# Side-chain swaps in a nanobody against a bacterial nucleotidyltransferase domain

The nanobody covers a patch of a bacterial nucleotidyltransferase domain-containing protein where a helix presents a tryptophan and a phenylalanine, bordered by acidic and basic side chains.

Target: MNKKAAVNVASRKYNPREKISRRAINSVVQRIISHYDVEKIILFGSYAYGNPMEGSDVDILVVMNHNKTNNRKQMFEISRMLAPREFPMDIIVRTPNDIQTRIPQGDWFLKDIVEKGLILFDRTR

Starting nanobody: QVQLQESGGGLVQAGGSLRLSCAASGNISSIDIMGWYRQAPGKERELVAGITYSGYTVYADSVKGRFTISRDNAKNTVYLQMNSLKPEDTAVYYCAVFDRDDVVYPEEYGYWGQGTQVTVSS

Modelled complex:
Amino acid sequence: MNKKAAVNVASRKYNPREKISRRAINSVVQRIISHYDVEKIILFGSYAYGNPMEGSDVDILVVMNHNKTNNRKQMFEISRMLAPREFPMDIIVRTPNDIQTRIPQGDWFLKDIVEKGLILFDRTR
Amino acid sequence: QVQLQESGGGLVQAGGSLRLSCAASGNISSIDIMGWYRQAPGKERELVAGITYSGYTVYADSVKGRFTISRDNAKNTVYLQMNSLKPEDTAVYYCAVFDRDDVVYPEEYGYWGQGTQVTVSS
């Protein structure tokens, strides 16, 4: 007898995928600022500029000083703190010094985020 | 270190087309952020177009609708298709890549090509 286990545990109708709520995003922002000395958090990408598709990541830039060897290691620390994640996210870490130095040196991507992104948290306010 | 090899520049008449290529290679494990800049004599270097690994693009207003940036992620190569060229597009065009991981030397954030001349004659 060759029987494959039925894994259809959700017998109810599947809801269409919905846009990640601003409340859910802000909950993550609050968790980040409660664990780290953050200067600013900026939402970018489709959730900031208008048209998230099914499965789109929530893209955030975290502006903070840190003592890790590079920004990617600090991003991993934040990712570990947030695990398990409630929704897909793309997290970028930059220092305030990166903002001041990299944009004049031609970092068009960082410039685009700073100019077009939606500020979710700003310590100076 | 990252090394950039640019090609495709030259002399073309107004209304013509050129395609620039820039291949990135070296000790960097991934290159997310690539772009094309240009500098005309007596002017500051300006962004022409940029592209990310995932395909997000930006363009200078002066080239929108005429230029198309694209990339081949497997080859770490960025392209600039330049159509409907005008004399005002005459410049040295520079490829640039920027290190998302911040593991490069602290004196320079990104890597730049040597430039390729584009000259559009009337």

Numbering is sequential along each chain and follows no antibody scheme. Initially, the nanobody's framework and three binding loops (CDR1 to CDR3) surround target Trp108, while CDR3 forms salt bridges with target Asp90 and Arg102. Every structure, gain, loss and unchanged result here is computed, not measured. Each mutant is built on the running best and compared with it.

## Met34Ala and Val58Ile

This mutant has alanine in place of Met34, whose backbone hydrogen-bonds to target Trp108, and isoleucine in place of Val58, which rests against that tryptophan. The predicted effect is strongly negative. No reliable pose emerges, and neither swap can be singled out.

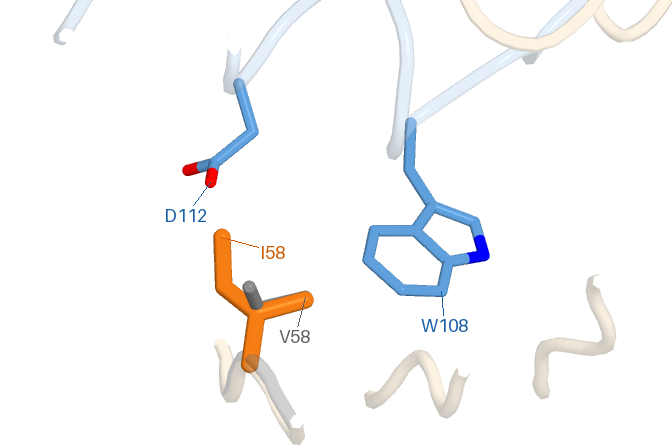
Isoleucine in place of Val58, overlaid on the earlier pose, with the old side chain gray, the new one orange, and target Trp108 and Asp112 blue. In every panel, a dashed line is a polar contact in that particular model; the text follows the consensus of the predictions, so the two can differ.

## Asp99Arg and Tyr109Asn

CDR3 takes arginine in place of Asp99, which grazes target Arg102, and asparagine in place of Tyr109, which lies against target Arg102 and Gln105. The mutant badly underperforms in silico. It cannot be placed confidently; charge repulsion or lost aromatic packing may contribute.

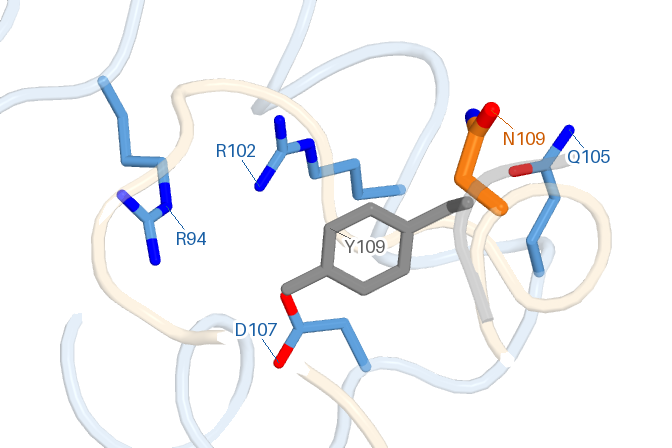
Asparagine in place of Tyr109, overlaid on the earlier pose near target Arg102 and Gln105.

## Val58Ile and Tyr109Trp

Isoleucine in place of Val58, beside target Trp108, accompanies tryptophan in place of Tyr109, beside target Arg102 and Gln105. A weaker binder is expected. The pose shifts, and Ile58 adds target Asp112, but Trp109 finds no lasting partner, perhaps because its larger ring fits poorly.

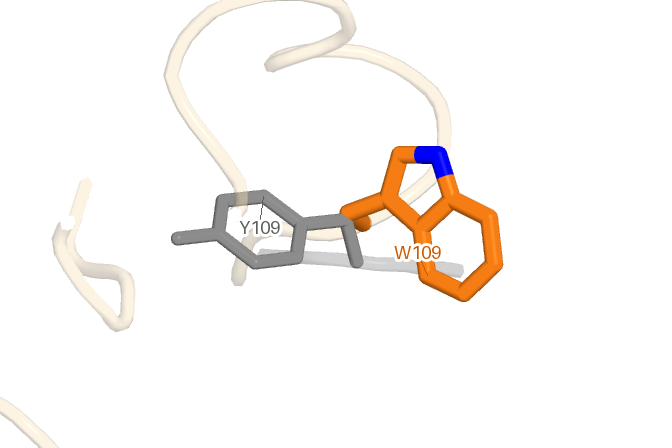
Tryptophan in place of Tyr109, with the old binder overlaid on the new pose.

## Met34Ile and Val58Arg

Two partners of target Trp108 change, with isoleucine in place of Met34 and arginine in place of Val58. The predicted effect is neutral. Ile34 keeps the backbone hydrogen bond. Arg58 gains a salt bridge to target Asp112, possibly offset by repulsion from target Lys116 and by nanobody Tyr56 losing its packing against that aspartate.

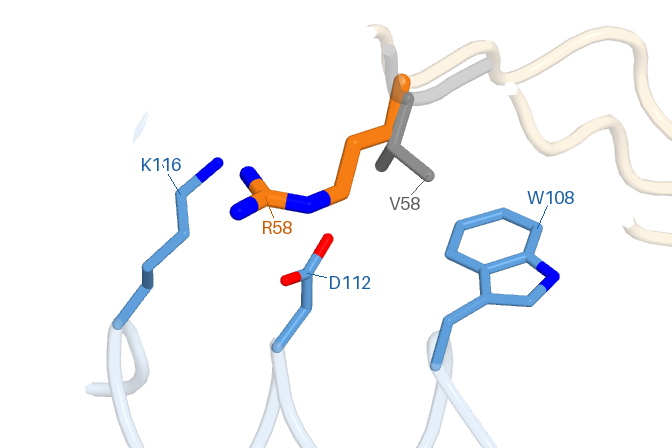
Arginine in place of Val58, with target Trp108, Asp112 and Lys116.

## Phe98Ala

Alanine goes in place of Phe98, a CDR3 residue lying against target Gly106, Asp107 and Trp108. This mutant is expected to be a much weaker binder. No dependable pose remains, suggesting that the ring provides packing that a methyl group cannot.

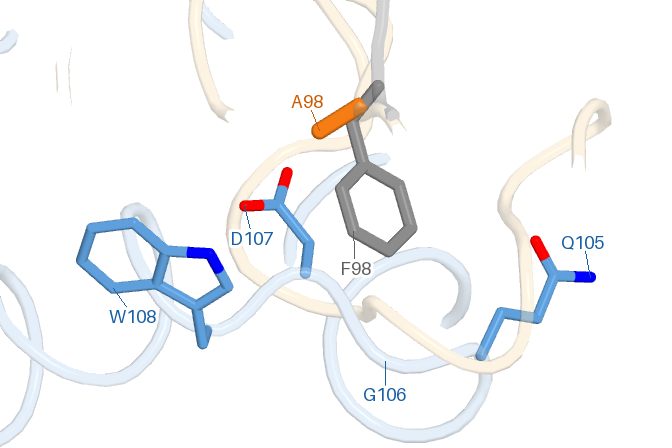
Alanine in place of Phe98, overlaid on the earlier pose beside target Gln105 through Trp108.

## Tyr56Asn and Arg100Lys

The swaps are asparagine in place of Tyr56, which contacts target Trp108, Asp112 and Lys116, and lysine in place of Arg100, which contacts target Asp90 and Ile92. The predicted effect is negative. In a shifted pose, Asn56 reaches target Phe44 and Asp59, while Lys100 retains the Asp90 salt bridge. Lost aromatic surface may be the cost, although neither swap is isolated.

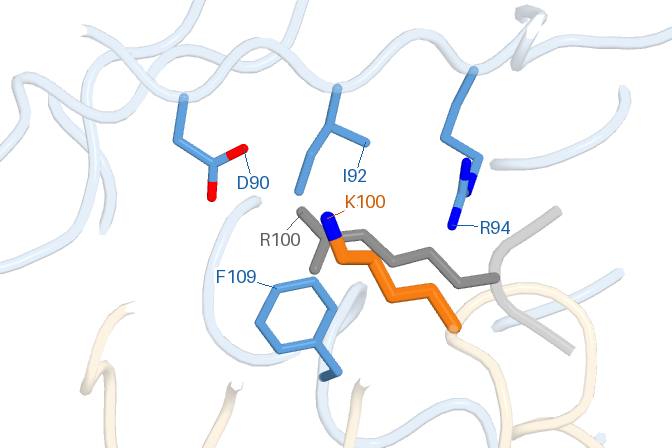
Lysine in place of Arg100, with target Asp90, Ile92, Arg94 and Phe109.

## Gly50Val and Asp101Ala

Valine in place of Gly50, which skims target Trp108, comes with alanine in place of Asp101, which touches target Arg72. In silico the pair underperforms by a wide margin. The pose is uncertain; valine might crowd the tryptophan, or alanine might remove a useful charge.

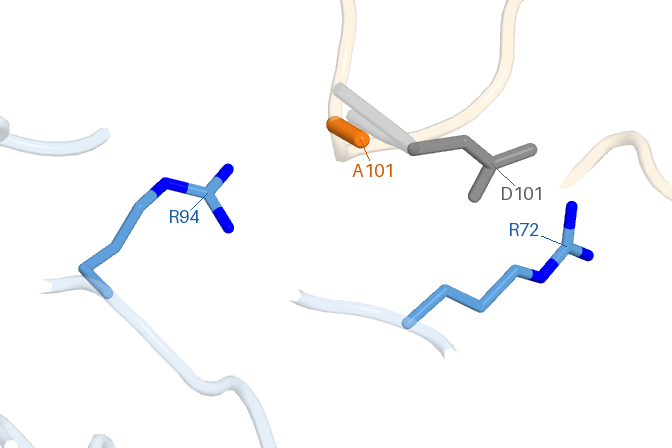
Alanine in place of Asp101, with target Arg72 and Arg94.

## Phe98Asn and Asp102Leu

Asparagine goes in place of Phe98, next to target Trp108, and leucine in place of Asp102, which bonds to target Asn71 and Arg102. Much weaker binding is predicted. As with alanine at position 98, no convincing pose appears, although the lost salt bridge could also matter.

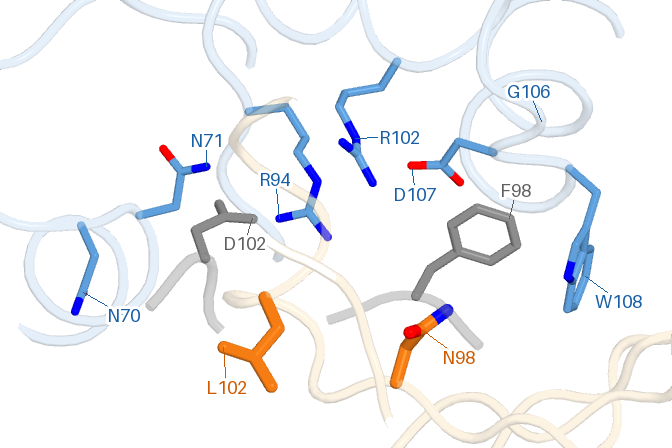
Asparagine in place of Phe98 and leucine in place of Asp102, near target Asn71, Arg102 and Trp108.

## Asp99Ala

The single swap is alanine in place of Asp99, at the edge of target Arg102. Computed performance is essentially unchanged. Ala99 only brushes target Arg94 and Arg102, so this position probably contributes little in this pose.

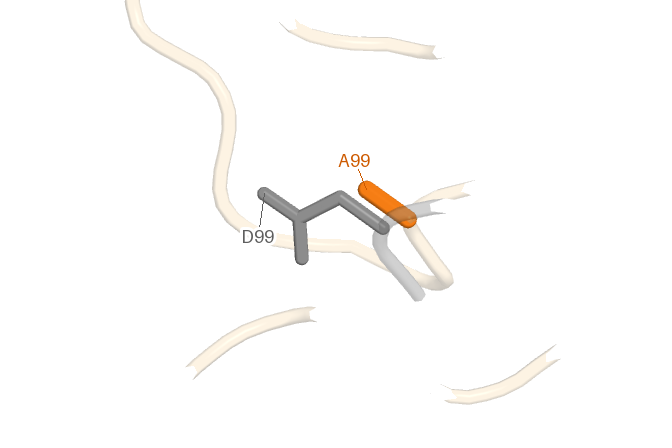
Alanine in place of Asp99, with no target residue close enough to draw.

## Arg100His

Histidine goes in place of Arg100, which pairs with target Asp90 and leans on Ile92. The mutant underperforms in silico. The nanobody moves, and His100 hydrogen-bonds to target Arg94 and touches Phe109. Shorter and mostly uncharged, histidine apparently cannot make up for the salt bridge.

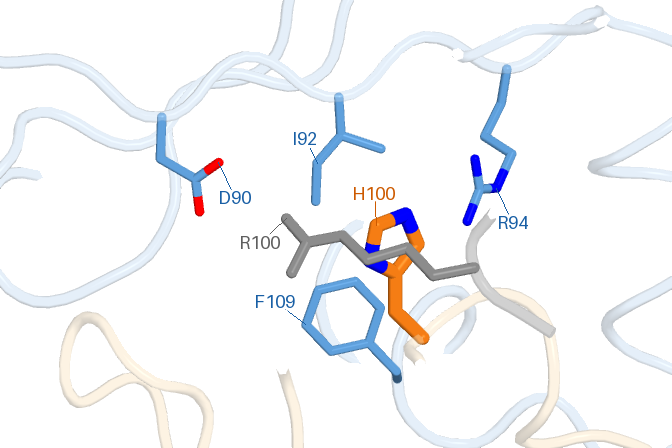
Histidine in place of Arg100, with target Asp90, Ile92, Arg94 and Phe109.

## Asp99Asn and Asp101Glu

Asparagine in place of Asp99, near target Arg102, joins glutamate in place of Asp101, against target Arg72. Little change is predicted, and the starting design remains the running best. In a shifted pose, Asn99 lacks a stable partner, while Glu101 forms a salt bridge with target Arg94. Gains and losses seem to cancel.

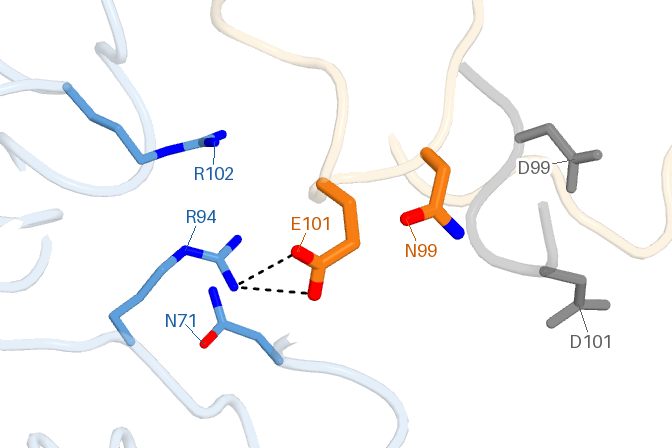
Asparagine in place of Asp99 and glutamate in place of Asp101, with target Asn71, Arg94 and Arg102 and the old binder overlaid on the new pose.

## Ile31Leu and Val58Ile

CDR1 takes leucine in place of Ile31, which has no persistent target contact, and CDR2 takes isoleucine in place of Val58, beside target Trp108. The predicted effect is positive, and both swaps enter the running best.

Leu31 stays unengaged, while Ile58 touches target Trp108, Phe109 and Asp112. As the nanobody shifts, its Tyr37 hydrogen bond moves from target Gly106 to Trp108, its Met34 loses the backbone bond, and its Tyr56 reaches target Phe44 and Gly45. This rearrangement may explain the gain, but Ile58 also appears in losing mutants and cannot take sole credit.

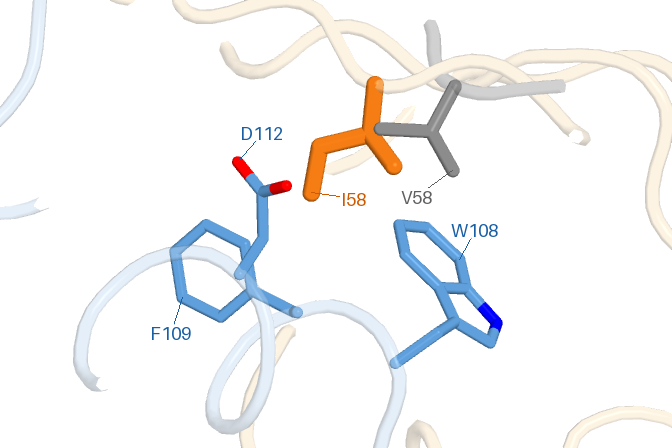
Isoleucine in place of Val58, with target Trp108, Phe109 and Asp112.

## Val103Asn

Asparagine goes in place of Val103, which now sits against target Asp107 and Trp108. This mutant is expected to be a weaker binder. Asn103 disengages, the pose moves, and nanobody Asp101 loses a salt bridge to target Arg94. Valine's nonpolar contact may help position CDR3.

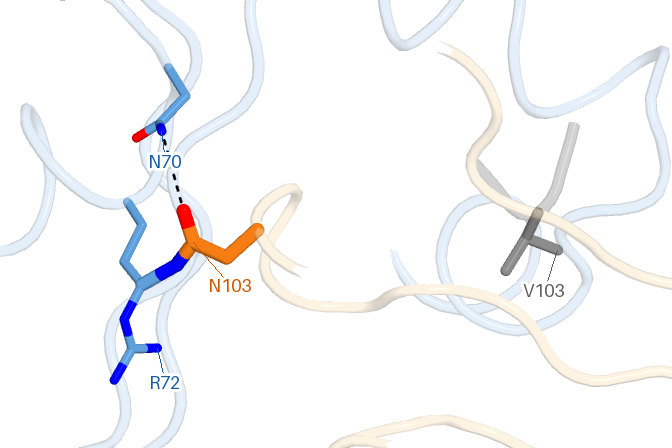
Asparagine in place of Val103, with target Asn70 and Arg72 and the old binder overlaid on the new pose.

## Tyr56Phe and Val104Tyr

Phenylalanine goes in place of Tyr56, now hydrogen-bonded to target Tyr49 and Asp112, and tyrosine in place of Val104, which touches target Arg102, Gln105 and Asp107. The predicted effect is sharply negative. Without a trustworthy pose, the missing hydroxyl and the added bulk are both plausible causes.

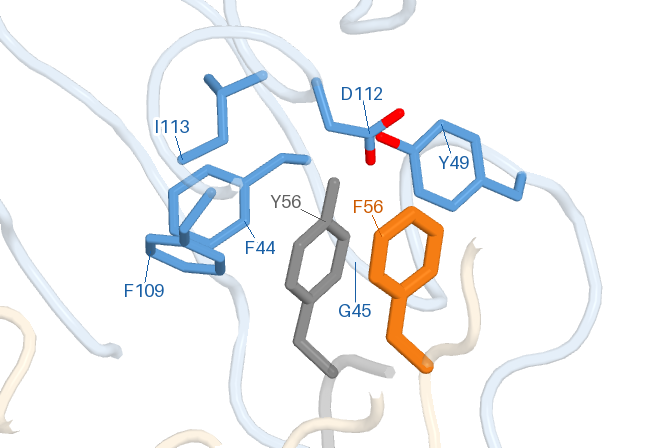
Phenylalanine in place of Tyr56, among target Phe44, Tyr49, Phe109, Asp112 and Ile113.

## Pro106Ala

CDR3 receives alanine in place of Pro106, which makes no sustained target contact. The mutant outperforms in silico and becomes the running best. Ala106 is equally unengaged; elsewhere, nanobody Leu31 gains target Met75, and nanobody Arg100 approaches the like charge of target Arg72. Direct contacts do not explain the gain, though removing proline may relax the loop.

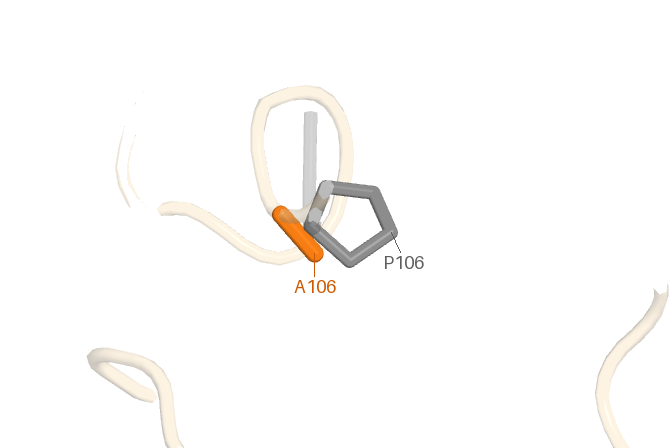
Alanine in place of Pro106, with no target residue close enough to draw.

## Asp99Glu

Glutamate goes in place of Asp99, which by now forms a salt bridge with target Arg72. The predicted effect is negative. The bridge survives, and nanobody Arg100 no longer sits close to that arginine, so the contacts leave the loss unexplained.

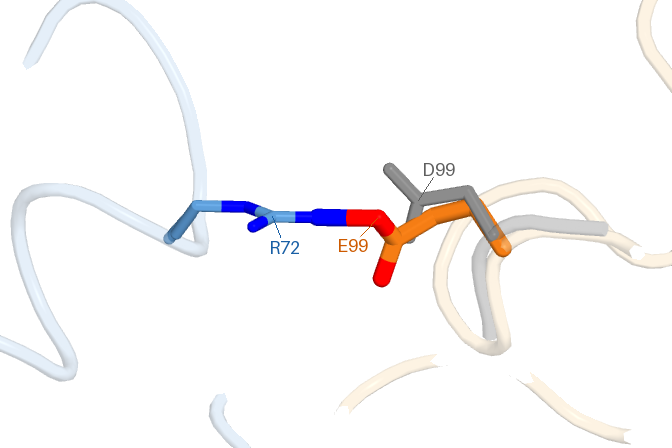
Glutamate in place of Asp99, with target Arg72.

## Leu31Tyr and Ile58Val

Tyrosine in place of Leu31, now against target Arg72 and Met75, comes with valine in place of Ile58, against target Trp108, Phe109 and Asp112. A stronger binder is expected, and both swaps are kept. Tyr31 additionally reaches target Phe76, while Val58 gives up target Phe109. The ring's wider coverage of the helix may be responsible, though the swaps are not tested separately.

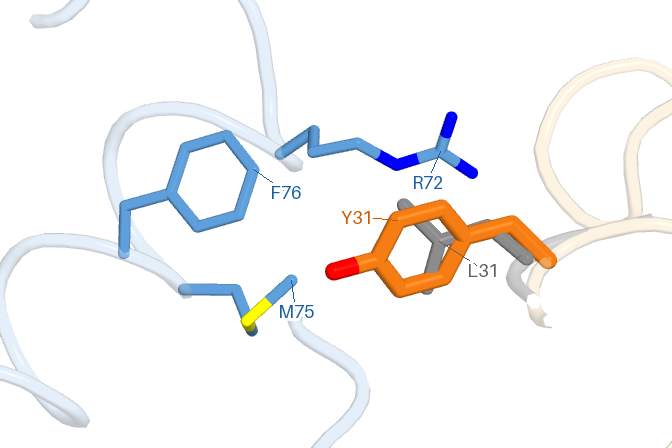
Tyrosine in place of Leu31, with target Arg72, Met75 and Phe76.

## The resulting design and what the target favors

The overall best design: QVQLQESGGGLVQAGGSLRLSCAASGNISSYDIMGWYRQAPGKERELVAGITYSGYTVYADSVKGRFTISRDNAKNTVYLQMNSLKPEDTAVYYCAVFDRDDVVYAEEYGYWGQGTQVTVSS

With tyrosine in place of Ile31 and alanine in place of Pro106, it far outperforms the starting nanobody in silico, and its interface is confidently predicted.

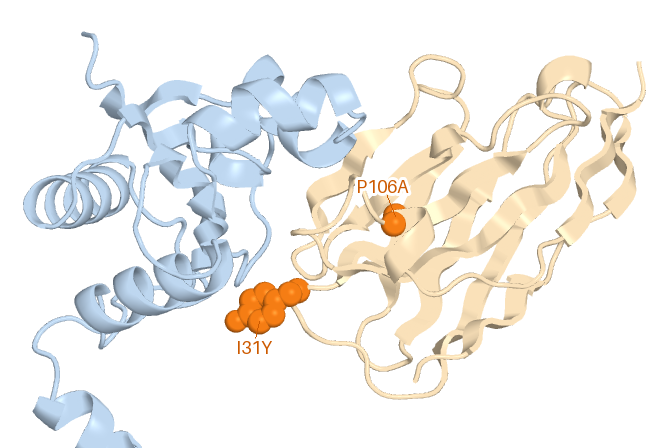
The final complex, with the target pale blue, the nanobody pale orange and side chains that differ from the start as orange spheres.

The predictions favor a hydrophobic enclosure of target Trp108, supplied by nanobody Ile33, Leu47, Val58, Phe98 and Val103, with a hydrogen bond from Tyr37. Single swaps support a ring at position 98 and a nonpolar side chain at 103. Tyrosines extend this core: nanobody Tyr56 sits among target Phe44, Phe109 and Ile113 while hydrogen-bonding to Tyr49 and Asp112, and nanobody Tyr31 covers target Arg72, Met75 and Phe76.

In CDR3 they favor complementary charges, with arginine at 100 facing target Asp90, aspartates at 99 and 101 facing target Arg72, and the latter also reaching Arg94. Alanine is preferred to proline at 106. They argue against alanine at 98, histidine at 100, asparagine at 103 and glutamate at 99. Less certainly, since the evidence comes from paired swaps, they also disfavor replacing the tyrosines at 56 and 109 or adding bulk at 50 and 104.